# Designing a minibinder for a DUF721 protein

The target is a DUF721 domain-containing protein from a Bacteroidales bacterium, and the sequence used here may be just one of its domains.

Target sequence: MRREKSRTVAEVLQEYIKEDNLESGLLCARIFEAWDLVLLDMTASYYKPEEISGLTLNKFFRDGVLSCKISSSVLRSQLFFQLESIRNRINTMLQEEHVLKITIY

The site is a mostly helical stretch near the N-terminus, where hydrophobic side chains lie among charged ones. An 88-residue minibinder meets it with its second and third helices.

Starting binder: DSESEEEFKQKLKLFNEHQEEVKALLAKMMAEGKPDEEDEAEILILVKGMIAFIKYAIEQGKSAALIEELIETLKELIEELAEIEKQQ

Co-folded model of the target and the binder:
């Protein structure tokens, strides 16, 4: 236990990295990219890539919940019944169960 | 080239310059065989600047591959510092 001793500069920096949530930011970036890739793959037979890339207007991830704003009501309805499948595919790509729930709006 | 892309390139260049300065300080400390308090304080300042750039890259929505590379670069420098500090 080093609570009563001076911390080394490396220890200060390691703690600073955790407090600035850099690893959490990287995880979010990976999750958002995985969403885009899964969506593209799921819709490749029906949509051009440029049509799909513009339909997710916003992505947010916190406390295991991925929230995606979908601008097309038709796509939103189609995705609603596949959210568990999408979640599983994302977590498979990440090699760990990071996404516990997906919501769309 | 937008102004945003040019600003990012300039800040990335600064990140790389900070990395080289930290590497030089670590090499100096390794050659001396012990931590130097002034060099450690300089490393702290430089690395905090590198962390700020990584946060900026995340906010700009840069690719996960780039962000991961930047974080790994940062971690390697900190691990090297930790090894030097542990030897004394």
């Amino acid at each position: 236990m080093r609570r009563e001793k001076s911390r080394t500069v490396a220890e200060v920096l390691q703690e600073y990295i955790k407090e600035d949530n850099l690893e959490s930011g990287l995880l979010c970036a990976r999750i958002f990219e995985a969403w885009d890739l899964v969506l593209l793959d799921m819709t490749a037979s029906y949509y051009k890539p440029e049509e799909i890339s513009g339909l997710t207007l916003n992505k947010f991830f916190r406390d295991g919940v991925l929230s995606c704003k979908i601008s097309s009501s038709v796509l939103r309805s189609q995705l609603f019944f596949q959210l568990e499948s999408i979640r599983n595919r994302i977590n498979t790509m990440l090699q760990e169960e990071h996404v516990l729930k997906i919501t769309i709006y | 080239d937008s102004e945003s892309e040019e600003e990012f390139k300039q800040k990335l260049k600064l990140f790389n310059e900070h990395q080289e300065e930290v590497k030089a300080l670590l090499a100096k400390m390794m050659a001396e065989g012990k931590p130097d308090e002034e060099d450690e304080a300089e490393i702290l300042i430089l690395v905090k600047g590198m962390i700020a750039f990584i946060k900026y890259a995340i906010e700009q929505g840069k690719s996960a591959a780039l962000i991961e590379e930047l974080i790994e670069t940062l971690k390697e420098l900190i691990e090297e510092l930790a090894e030097i500090e542990k030897q004394q």

Every structure and outcome here comes from a prediction model, and nothing has been measured. Each trial makes a substitution in the working design, the best binder so far, and is judged against it.

## Trial 1: A64I

Binder A64, at the start of helix 3, rests against target A29 and R30 and makes a backbone hydrogen bond with target E33. What does a larger, branched isoleucine do here?

The model finds the variant much less likely to bind, so alanine stays. Isoleucine touches all of these target residues, but the hydrogen bond is gone. Its bulk probably prevents the close approach that the bond requires.

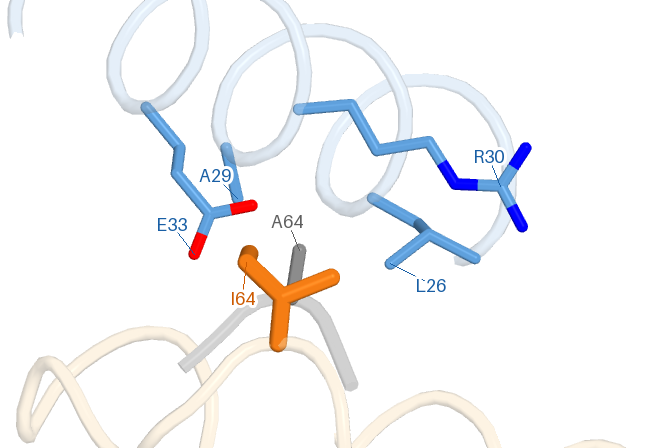
Binder A64I beside target L26, A29, R30 and E33, with the old side chain in gray, the new one in orange and the target's residues in blue. In every panel, a dashed line is a polar contact in that particular model; the discussion ignores those that don't recur across predictions.

## Trial 2: E32A

Binder E32 lies in helix 1 and has no lasting contact with the target. Does trading its charge for a methyl group matter?

Predicted binding is about as likely as before, and the working design keeps glutamate. Alanine makes no steady contact either, and both residues suit a helix, which may explain the indifference.

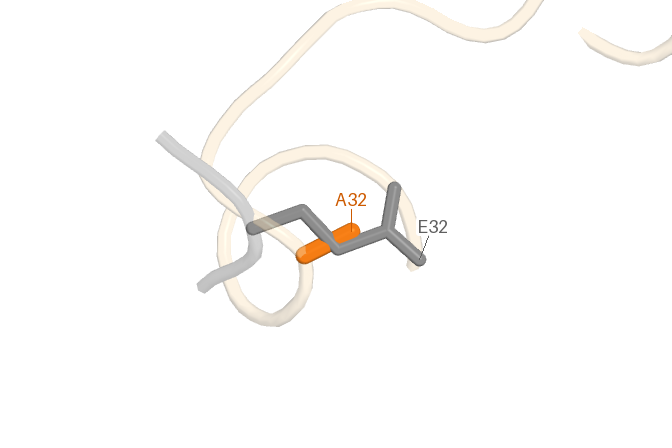
Binder E32A, with no target residue close enough to draw.

## Trial 3: I71L

Binder I71, in helix 3, lies against target L22 and L26. What happens when leucine moves the side chain's branch farther from the backbone?

The model sees little difference, and isoleucine is retained. Leucine holds target L22 but lets go of L26. Elsewhere, binder K55 gains contact with target L22, while binder E68 loses its salt bridge to target R30. These shifts may roughly cancel.

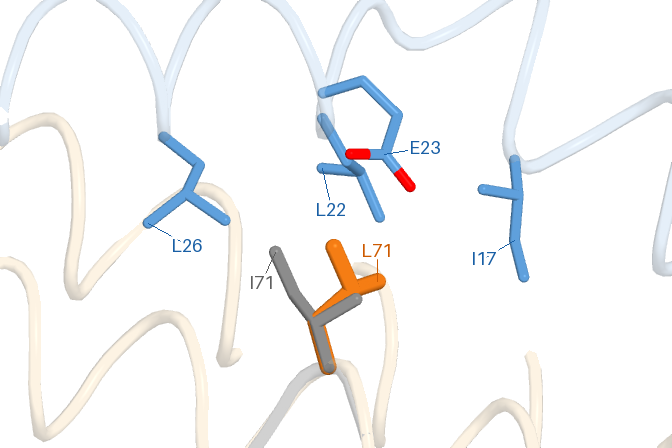
Binder I71L among target I17, L22, E23 and L26.

## Trial 4: A64Q

Binder A64 sits against target A29 and R30, with its backbone hydrogen bond to target E33. How does a flexible, polar glutamine fare?

Binding becomes far less likely, by the model, and the substitution is dropped. The binder cannot be placed on the target with confidence, so there are no new contacts to read. Since isoleucine and glutamine differ in chemistry but both exceed alanine in size, lack of room is the likely common cause.

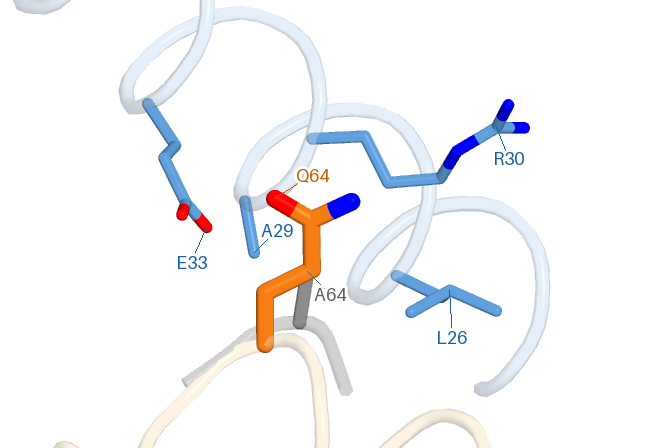
Binder A64Q near target L26, A29, R30 and E33.

## Trial 5: V47G

Binder V47, in helix 2, makes a hydrophobic contact with target L13. What follows from removing its side chain?

By the model, this binder is more likely to bind, and it becomes the working design. Glycine only grazes target L13. Binder I78 also loses touch with target I17, and the salt bridge from binder E68 to target R30 disappears. These losses do not explain the gain, and glycine usually destabilizes helices. Possibly the freed space lets the helix settle more comfortably against the target.

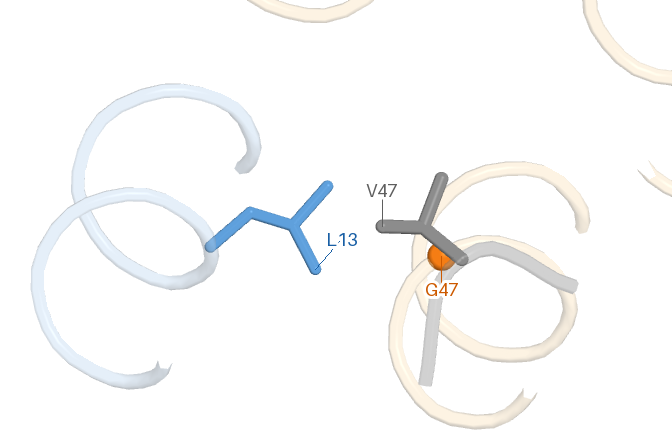
Binder V47G next to target L13.

## Trial 6: D36T

Binder D36 is in the loop between helices 1 and 2, without a steady target contact. Does an uncharged threonine change anything?

The predicted chance of binding holds level, so aspartate remains. Threonine also stays clear of the target, and the loop seems to accept either small polar residue.

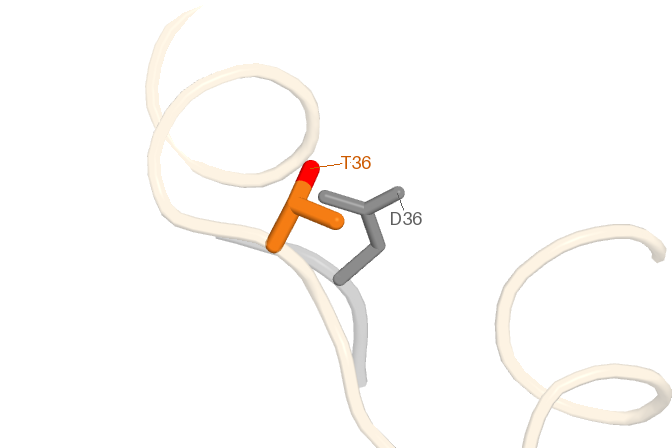
Binder D36T, with no target residue within drawing range.

## Trial 7: I51W

Binder I51, in helix 2, touches target Y16, I17 and D20. What is the effect of tryptophan's broad double ring?

The variant is much less likely to bind in the model's view and is set aside. No reliable arrangement of the complex emerges. This position is in the middle of the interface, where the ring probably cannot fit without pushing the proteins apart.

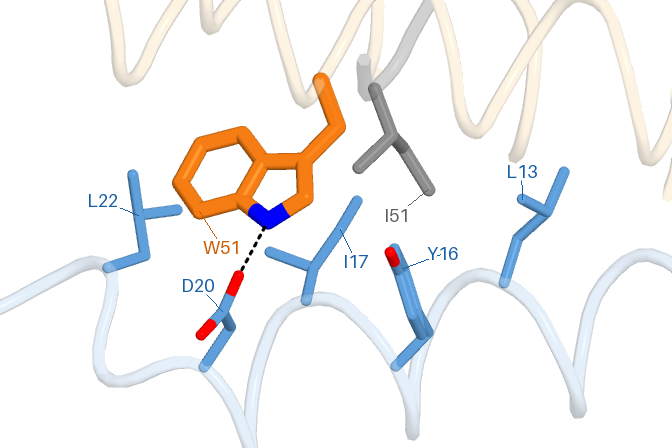
Binder I51W amid target L13, Y16, I17, D20 and L22.

## Trial 8: K55Y

Binder K55, in helix 2, lies along target D20 and forms a salt bridge with it. How does an uncharged, aromatic tyrosine compare?

The model rates binding as less likely, and lysine stays. Tyrosine contacts target N21 and L22 instead, and binder I51 also parts from target D20. Salt bridges appear from binder E68 to target R30 and from binder K75 to target E19, but they do not rescue the variant. The weakened hold around target D20 is a plausible cause.

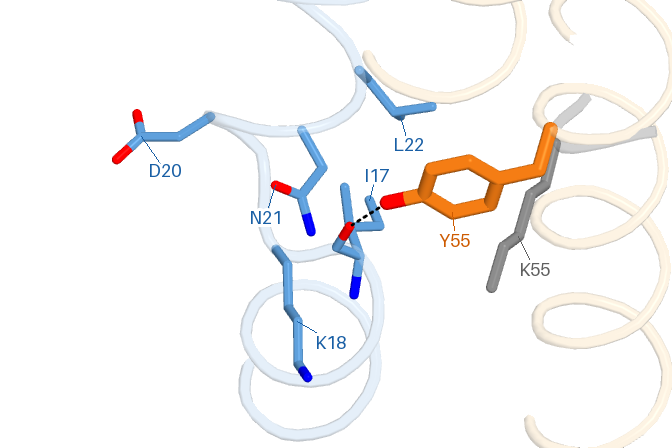
Binder K55Y beside target I17, K18, D20, N21 and L22.

## Trial 9: L81I

Binder L81, late in helix 3, covers target V9 and A10. Does its isomer isoleucine behave differently?

The two are about equally likely to bind, by the model, and leucine is kept. Isoleucine covers the same residues, and binder E85 adds a contact with target V9. This patch seems to accept either aliphatic shape.

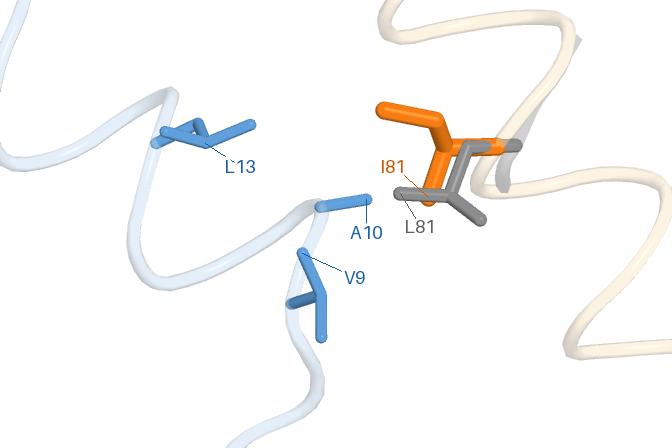
Binder L81I by target V9, A10 and L13.

## Trial 10: K75R

Binder K75, in helix 3, forms a salt bridge with target E23. What does arginine, also positively charged, do in its place?

This version is less likely to bind, according to the model, and is not carried forward. Arginine makes the same salt bridge, so the contacts leave the decline unexplained. Its wider, flat tip may fit less easily than lysine's amine.

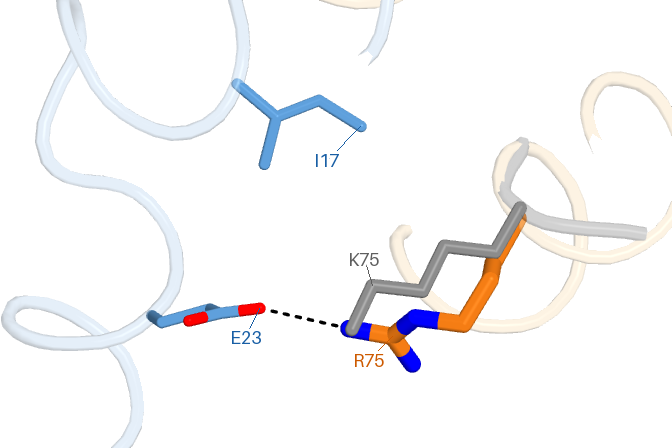
Binder K75R near target I17 and E23.

## Trial 11: I54F

Binder I54, in helix 2, meets target L22. What comes of placing a phenylalanine ring against that leucine?

The modelled likelihood of binding falls sharply, so isoleucine stays. Phenylalanine still reaches target L22, and binder I58 gains target L26. However, binder I51 loses target D20, and the salt bridge from binder K75 to target E23 breaks. With losses on both helices, the ring seems to shift the wider interface out of position.

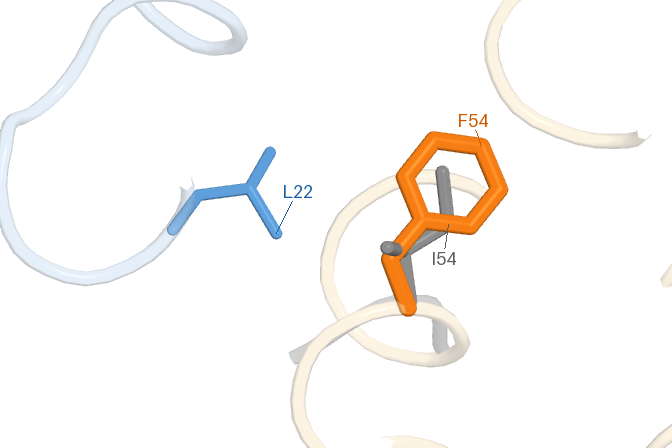
Binder I54F against target L22.

## Trial 12: Q10R

Binder Q10, in helix 1, has no persistent contact with the target. Does adding a positive charge here have an effect?

Binding is neither clearly more nor less likely in the model, and glutamine remains. Arginine finds no steady partner on the target, probably because this position is too far from the site.

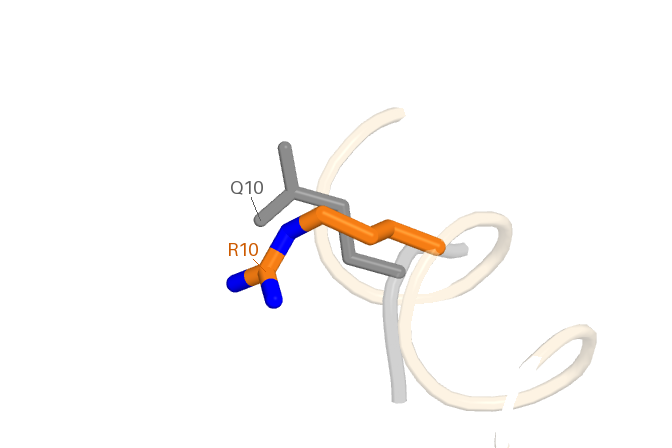
Binder Q10R, with no target residue near enough to show.

## Trial 13: E68H

In the working design, binder E68 in helix 3 rests on target L26. How does histidine's ring serve there?

The model gives it much the same chance of binding, and glutamate is retained. Histidine also rests on target L26, so this contact appears not to need a negative charge. Binder K55 loses its contact and salt bridge with target D20, which suggests that the loss of this bridge alone does not account for the K55Y result.

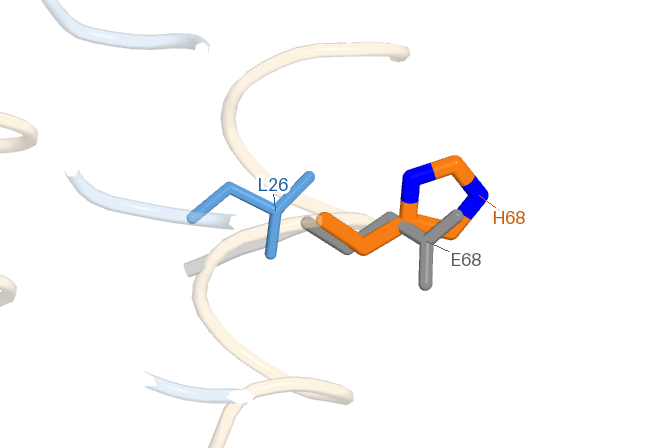
Binder E68H alongside target L26.

## Trial 14: S63N

Binder S63, in the loop just before helix 3, only brushes target E33. What does the somewhat larger asparagine bring?

It leaves the binder less likely to bind, by the model, so serine stays. Asparagine's contact with target E33 is just as faint and offers no explanation. Serine often caps the start of a helix, and it may suit this particular turn better.

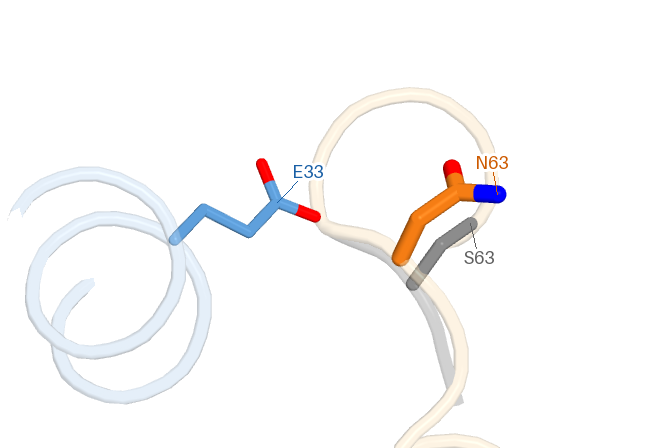
Binder S63N close to target E33.

## Trial 15: S63H

Binder S63 has only its glancing contact with target E33. What happens with histidine in this loop position?

The model judges binding less likely, and the working design is unchanged. Histidine gains a backbone hydrogen bond with target E33, while binder I51 loses touch with target D20. A new bond evidently need not improve the whole. Both replacements are larger than serine, so the turn may favor a compact residue.

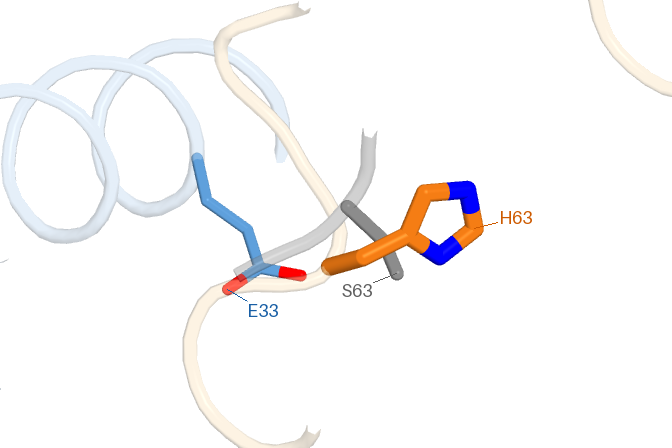
Binder S63H close to target E33.

## Trial 16: I71L

Binder I71 still touches target L22 and L26, but the working design now carries V47G. How does leucine fare in this setting?

The binder is more likely to bind, by the model, and the substitution joins the working design. Leucine gives up target L26, keeps L22 and now reaches I17, which it did not do in trial 3. Because V47G cost binder I78 its contact with target I17, leucine may be covering surface that was left open. A substitution's value can depend on the rest of the sequence.

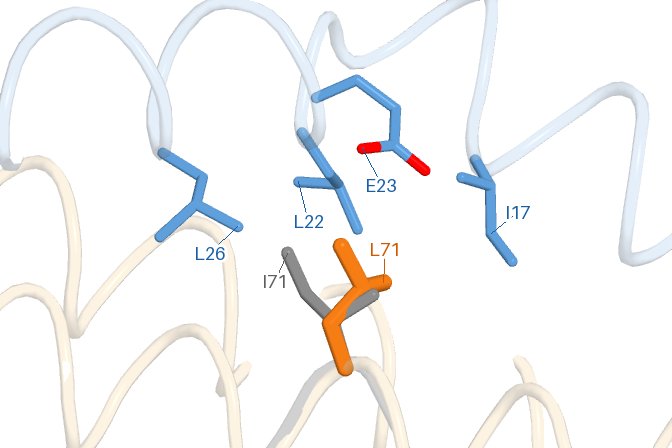
Binder I71L among target I17, L22, E23 and L26.

## The resulting design

The best design carries V47G+I71L. The model finds it much more likely to bind than the starting binder and is confident of its interface.

Final binder: DSESEEEFKQKLKLFNEHQEEVKALLAKMMAEGKPDEEDEAEILILGKGMIAFIKYAIEQGKSAALIEELLETLKELIEELAEIEKQQ

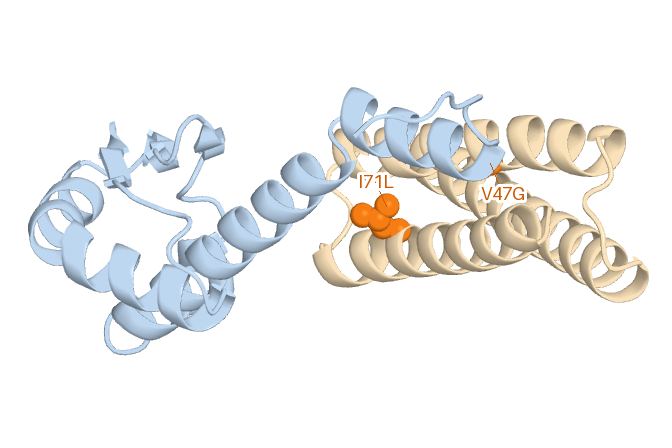
The final complex, with the target in pale blue, the binder in pale orange and the changes from the start, V47G+I71L, as orange spheres.

## What this target wants from a binder

The predictions favor aliphatic side chains along the target's hydrophobic strip, which runs from V9 through L13 and I17 to L22 and L26. Binder L44, I51, I54 and I58 supply them from helix 2, and binder I67, L71, L74, I78 and L81 from helix 3. Glycine is preferred to valine at binder position 47, and with it in place, leucine is preferred at 71. Position 81 accepts leucine or isoleucine.

Polar contacts border the strip. Lysine is the favored residue of those tried at binder positions 55 and 75, opposite target D20 and E23. Binder E85 hydrogen-bonds to target T8 and the backbone of V9 and A10, though no trial tests its importance. Near target E33, the predictions favor small residues, serine at binder position 63 and alanine at 64.

Added bulk is the main thing to avoid, especially large rings at binder positions 51 and 54 or a bigger side chain at 64. The substitutions tried at binder position 68, and away from the interface at 10, 32 and 36, make little predicted difference.